# Nanobody substitutions against a Gordonia malaquae RelE/ParE toxin

The target is a RelE/ParE family toxin from a type II toxin-antitoxin system of Gordonia malaquae, and the binder is a 112-residue nanobody.

Target sequence: MDPGDWQIVLSDEVDRWWGTLSPADTDRARVAINRLRTLGPRLRMPHSRQLSHSLWELRFRCDNAHQRINYTIDADRRIVTLTRFRKQRNNERNEVRRAQGALTRFQEGEHR

Starting nanobody: EVQLVESGGGLVQAGGSLRLSCVASGITLENNHTAWYRQPPGNERDWVATIVGEYTRYADSVKGRFTVSRDNAKNTLYLQMNSLEPEDTATYYCWDLYAFIWGQGTLVTVSS

This is the structural model for those sequences.
């Protein structure tokens, strides 16, 4: 464990997907997450892209696909993942919209 | 080096309770993303519960019945399982975001 690393919190969706991975694909996903833990907001293309003021996209290959995990940066050196999708030719726009919805719900504190 | 060792599984009647333990060595659980998963016989692993710092989250199927907790002094994660149902029968695994391998897990069998 590297002191000063960013805390990563997986959403329910990302946790659920993580559980489906083979050991080898878990290692690939772990490498991607570790880049994010180490660099936080400094992580750049090709591994991360900022989509809006408060929304980022982690980019990596895993499970024979180009994976995207959308995340936001919270206070206290914390990065909160929101949604995950497999990149396809024309699904990014809808998935970014879905990620923004998840971000809104997170920011509202998920009144339950 | 890094190890997560699950224990506490067994055979229990429906409606009963069990507490699972996951002892970590080589990593510190306190501020990490740590979770319980379960793998029913012949099925894929499914997410059960997550703890990160003071935040806890649960799969819908276990809300109100299961409680995840952590003892920082013992570097141990717990899953308290109440009102067990036959559908809870599975091998239960803990993992941390830095945990690299899935161990043997601990088998929980809930009989009618």

The site on the toxin includes a strand (Q7 to V9), the loop after it (L10 and S11), a helical stretch carrying D12, D15, R16, W18 and G19, and another running from T26 to R37. Numbering is sequential along each chain and follows no antibody scheme.

All structures here are computed, as is every judgment that a substitution strengthens, weakens or preserves binding. Each variant is made from, and compared with, the best design so far, called the parent.

## H33I/F100Y

Between the parent and the H33I/F100Y variant, the parent is predicted to be the far better binder. Its H33, in CDR1, packs against target V9 and L10 and hydrogen bonds to D15 and the L10 backbone, while F100, in CDR3, rests on target D27 and R30. The variant cannot be placed reliably. Isoleucine cannot make histidine's side-chain hydrogen bonds, a plausible cost, but this pair does not separate the substitutions.

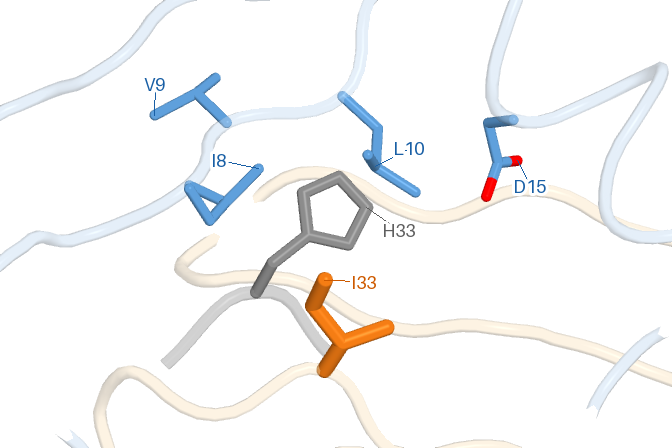
H33I near target V9, L10 and D15, with the old side chain in gray, the new one in orange and target residues in blue. Dashes in these pictures mark polar contacts in a single prediction; the text counts only contacts that most of the models share.

## Y98V

In this binder, Y98V has little effect on predicted binding. The CDR3 tyrosine lies against target R37 and hydrogen bonds to it, with a further backbone hydrogen bond to R30. Valine only grazes R37, so those contacts appear dispensable. The parent stays.

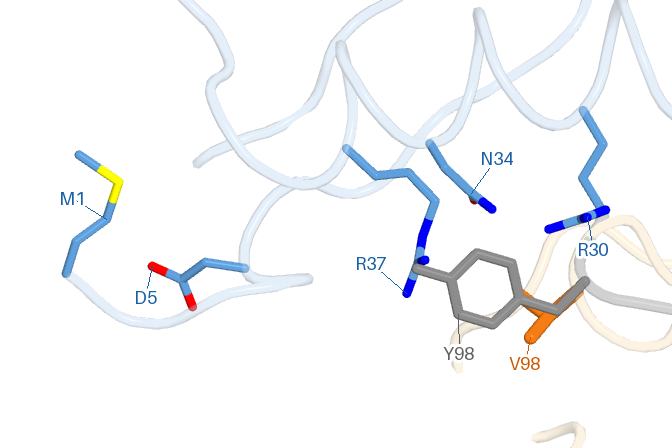
Y98V with target R30, N34 and R37.

## H33Q

For H33Q, the computed verdict is a large impairment. Glutamine can form hydrogen bonds, yet the variant has no dependable binding pose. Polarity alone seems insufficient: histidine's compact ring may be what allows it to pack on target V9 and L10 while also bonding to D15.

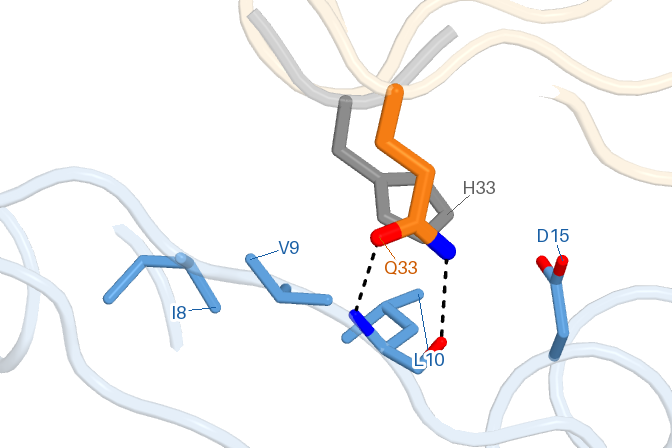
H33Q with target V9, L10 and D15.

## A99D

With A99D, the binder is expected to hold the target much less firmly. The CDR3 alanine just brushes target R30. Aspartate might seem a natural partner for that arginine, but no trustworthy complex emerges. The old contact is too light to explain the loss; the added charge may be poorly accommodated or may disturb the loop.

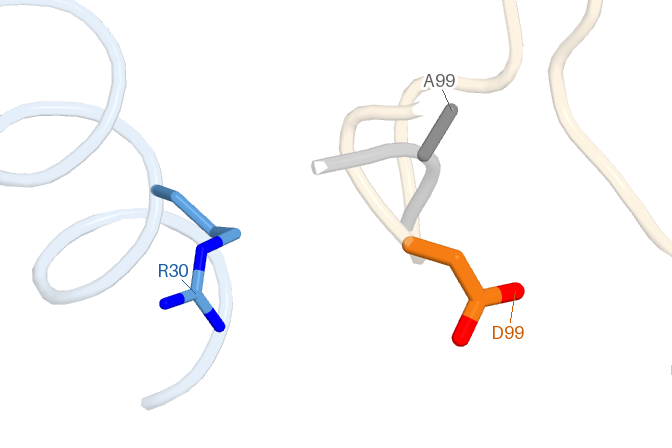
A99D beside target R30.

## Y98I

Comparing Y98I with the parent, the prediction favors the parent. Isoleucine cannot make tyrosine's side-chain hydrogen bond to target R37, and the variant's placement is uncertain. Valine lacks that ability too and is tolerated, so the contacts do not explain the difference.

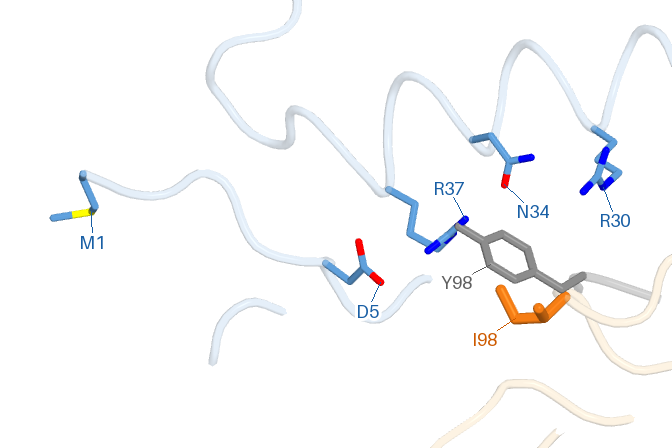
Y98I with target R30, N34 and R37.

## R57L

Introducing R57L sharply impairs predicted binding. This CDR2 arginine forms salt bridges with target D12 and D15, hydrogen bonds to the L10 backbone and packs on S11. The leucine variant finds no convincing pose, probably because a neutral hydrocarbon offers nothing to the two carboxylates or the backbone.

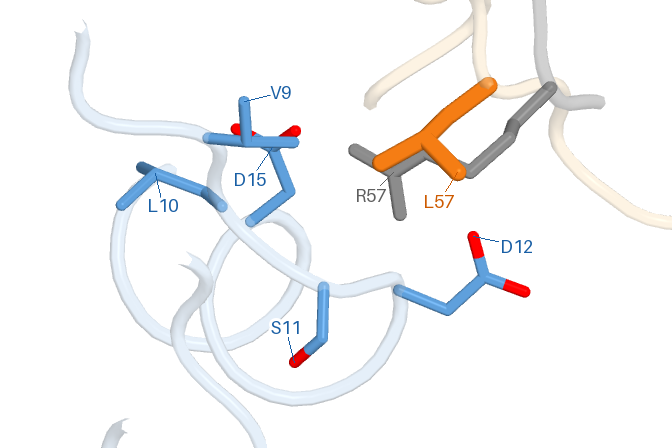
R57L with target L10, S11, D12 and D15.

## T50P

The modelled result of T50P is weaker binding. T50, in CDR2, hydrogen bonds to target D15, and the variant's position on the toxin is unresolved. Proline has neither a hydroxyl nor a backbone NH, so it may both remove that bond and strain the local backbone.

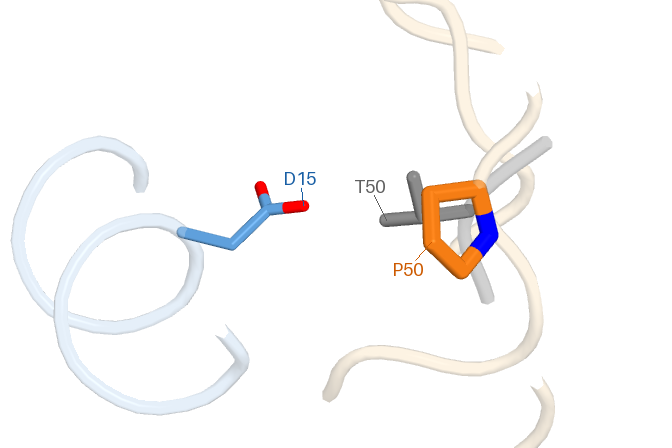
T50P beside target D15.

## Y55F/Y58F

Carrying Y55F/Y58F, the nanobody is predicted to grip the toxin less firmly. Of these CDR2 tyrosines, Y55 has no persistent target contact and Y58 only skims D12. Removing both hydroxyls nevertheless leaves no reliable pose. The contacts give no clear reason, and either substitution could be responsible.

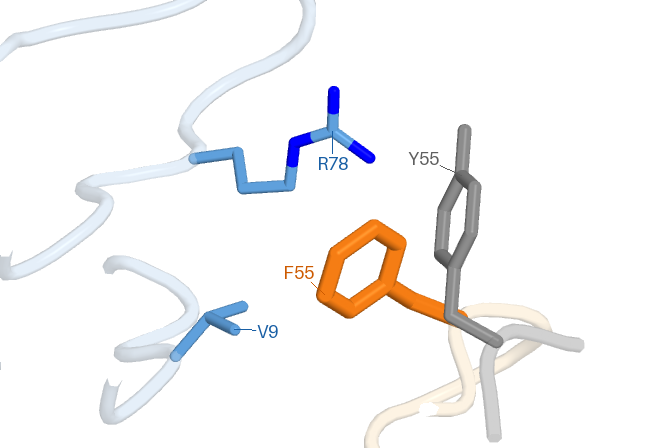
Y55F with target V9 and R78.

## A59P/Y98Q

Set against the A59P/Y98Q variant, the parent remains the better predicted binder. A59, in CDR2, lightly touches target R16, and Y98 contacts R30 and R37. The variant cannot be docked with confidence. Proline could distort CDR2, or glutamine could suit this CDR3 poorly; the pair does not distinguish these possibilities.

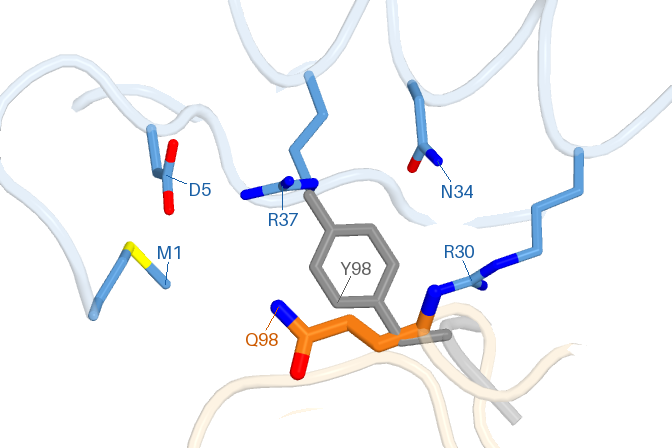
Y98Q with target R30, N34 and R37.

## T50D/V52P

Together, T50D/V52P greatly reduces predicted binding. In the parent's CDR2, T50 bonds to target D15 and V52 packs on Q7 and V9. No credible pose is found for the variant. Aspartate would put a negative charge beside D15 and proline could reshape the loop, so either may contribute.

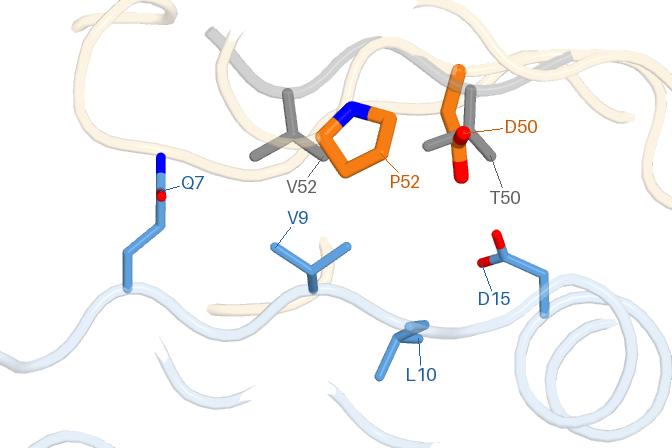
T50D/V52P, laid onto the parent's pose, with target Q7, V9 and D15.

## Y98Q/F100Y

For Y98Q/F100Y, the computed verdict is improvement. Q98 keeps no lasting contact with the target, giving up the tyrosine's interactions with R30 and R37. Y100 still packs on R30, as phenylalanine does, but no longer on D27. Elsewhere, binder W95 gains packing on target T26, while binder L97 loses it on I33.

These shifts suggest that CDR3 settles differently against the helix, though they do not clearly account for the gain. Neither substitution is tested alone, so the credit belongs to the pair. Both also occur in poorer variants, which points to their partners there, A59P and H33I, as likely liabilities. Y98Q/F100Y becomes the parent.

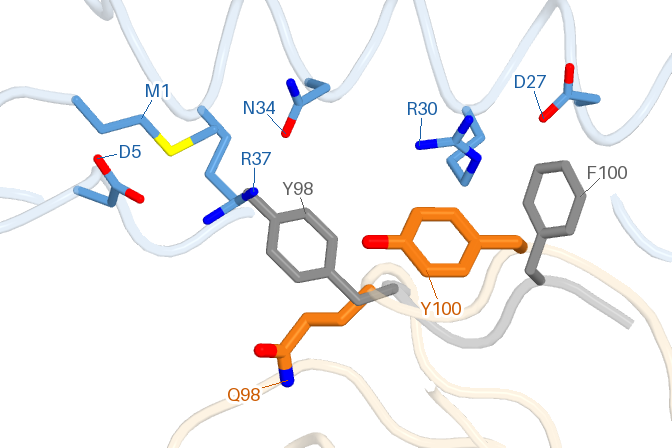
Y98Q/F100Y with target D27, R30, N34 and R37.

## T50S/Y100D

With T50S/Y100D, the modelled hold on the target is far weaker, and the pose is uncertain. Serine retains a hydroxyl that could in principle make T50's bond to target D15. Aspartate removes the ring that lies on R30 and brings a negative charge near D27. That looks like the harsher change, although the two are not separated.

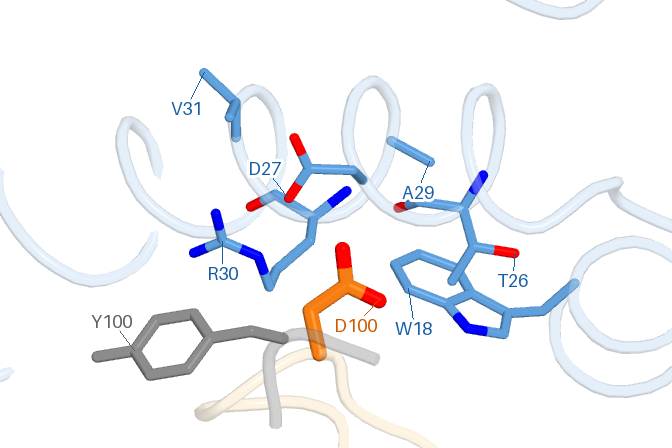
Y100D, laid onto the parent's pose, with target T26, D27 and R30.

## V52F

Of the parent and the V52F variant, the parent is predicted to bind far better. Valine sits against target Q7 and V9 on the strand, whereas the phenylalanine variant has no well-defined placement. Both side chains are hydrophobic, so the likely problem is that the ring needs more room than this spot offers.

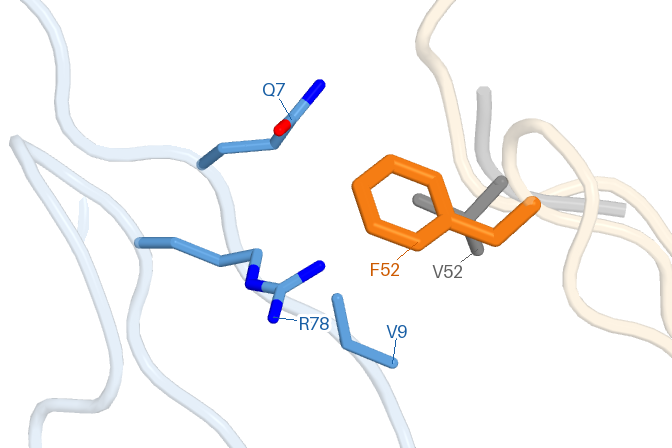
V52F with target Q7, V9 and R78.

## R57L in the Y98Q/F100Y parent

Introduced into this parent, R57L again severely impairs predicted binding. The arginine still pairs with target D12 and D15 and bonds to the L10 backbone, and here it packs on both S11 and D12. Leucine yields no dependable complex, suggesting that the altered CDR3 cannot compensate for this polar network.

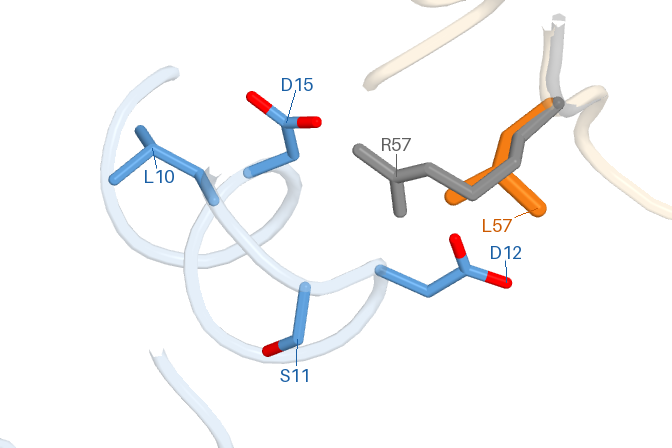
R57L, laid onto the parent's pose, with target L10, S11, D12 and D15.

## R57T

The computed effect of R57T is a large loss of binding. Threonine offers a hydroxyl, but it is short and uncharged, and this variant is not placed reliably either. Taken with leucine, it suggests that position 57 needs arginine's reach and positive charge to engage target D12 and D15.

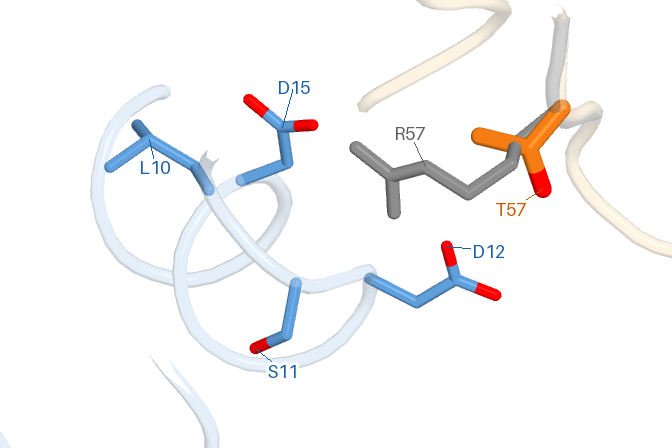
R57T, laid onto the parent's pose, with target L10, S11, D12 and D15.

## A35P

With A35P, the binder is predicted to hold the target much more firmly. At the end of CDR1, alanine and proline alike make only glancing contact with target D15. The difference appears two residues away, where binder H33 gains packing on V9 and D15 relative to the parent. Proline restricts backbone rotation and may thereby steady the histidine in a favorable position. A35P is carried forward into the parent.

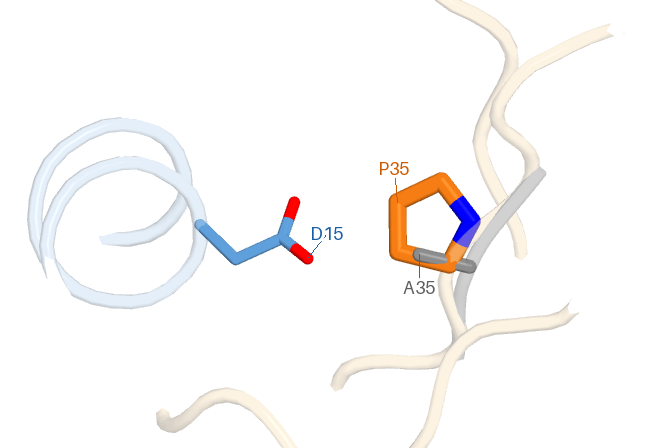
A35P beside target D15.

## N31L/N32R

Between N31L/N32R and the parent, the prediction strongly favors the parent. In CDR1, N31 makes a backbone hydrogen bond to target Q7, and N32 is marginally in contact with M1. The variant lacks a trustworthy pose. A backbone bond need not depend on the side chain, so the larger residues may instead disturb the loop leading into H33. Their separate effects are unknown.

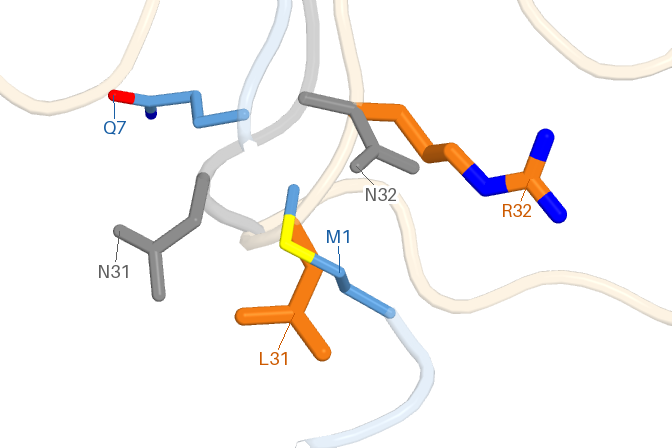
N31L/N32R, laid onto the parent's pose, with target M1 and Q7.

## N31D

On its own, N31D lowers predicted binding. Aspartate is close to asparagine in shape and preserves the backbone hydrogen bond to target Q7, so the contacts do not explain the decline. The added negative charge may be unwelcome here. The parent stays.

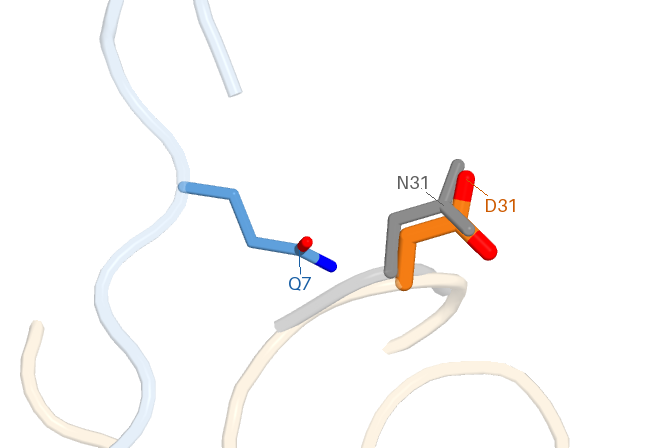
N31D beside target Q7.

## The resulting design

The best design overall is A35P/Y98Q/F100Y. It is predicted to bind far better than the starting nanobody, with moderate confidence in the modelled interface.

Final nanobody: EVQLVESGGGLVQAGGSLRLSCVASGITLENNHTPWYRQPPGNERDWVATIVGEYTRYADSVKGRFTVSRDNAKNTLYLQMNSLEPEDTATYYCWDLQAYIWGQGTLVTVSS

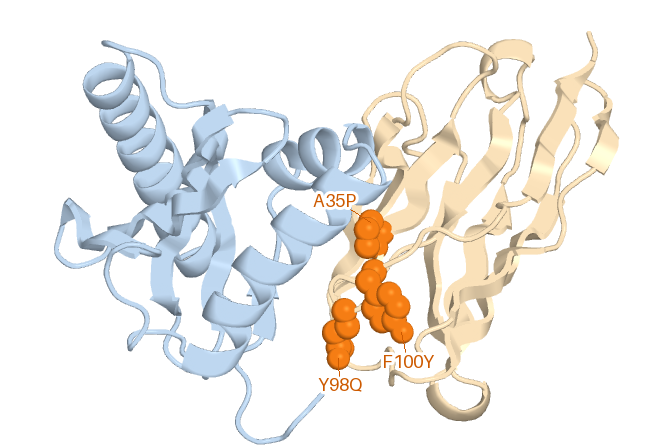
The whole final complex, with the target in pale blue, the binder in pale orange and the side chains that differ from the start as orange spheres.

## What this target wants from a binder

The predictions favor a polar network centered on target D15. Binder H33, W47, T50 and R57 hydrogen bond or form a salt bridge with it, and Y37 bonds to its backbone. R57 also reaches D12, and both H33 and R57 bond to the L10 backbone. Histidine at 33 and arginine at 57 are the best-supported requirements. Threonine at 50 is worth keeping, since every variant that replaces it fares worse.

Around this network, the models favor close packing: a small hydrophobic residue at 52 against target V9, L97 against I8, L10 and W18, W95 against T26, and an aromatic ring at 100 against R30. Framework Y37, R45 and W47 cover the helix from D12 to G19. These framework residues, along with W95 and L97, are never varied, so their importance is inferred from contacts alone.

Proline is favored at 35, apparently for its effect on H33, and glutamine at 98 is favored in combination with tyrosine at 100. Contact with target R37 appears unnecessary. The predictions argue against a bulky ring at 52, a short or neutral residue at 57, proline at 50, isoleucine at 98 and aspartate at 31 or 99. Variants with aspartate at 50 or 100, or proline at 52 or 59, also fare worse, though each carries a second substitution.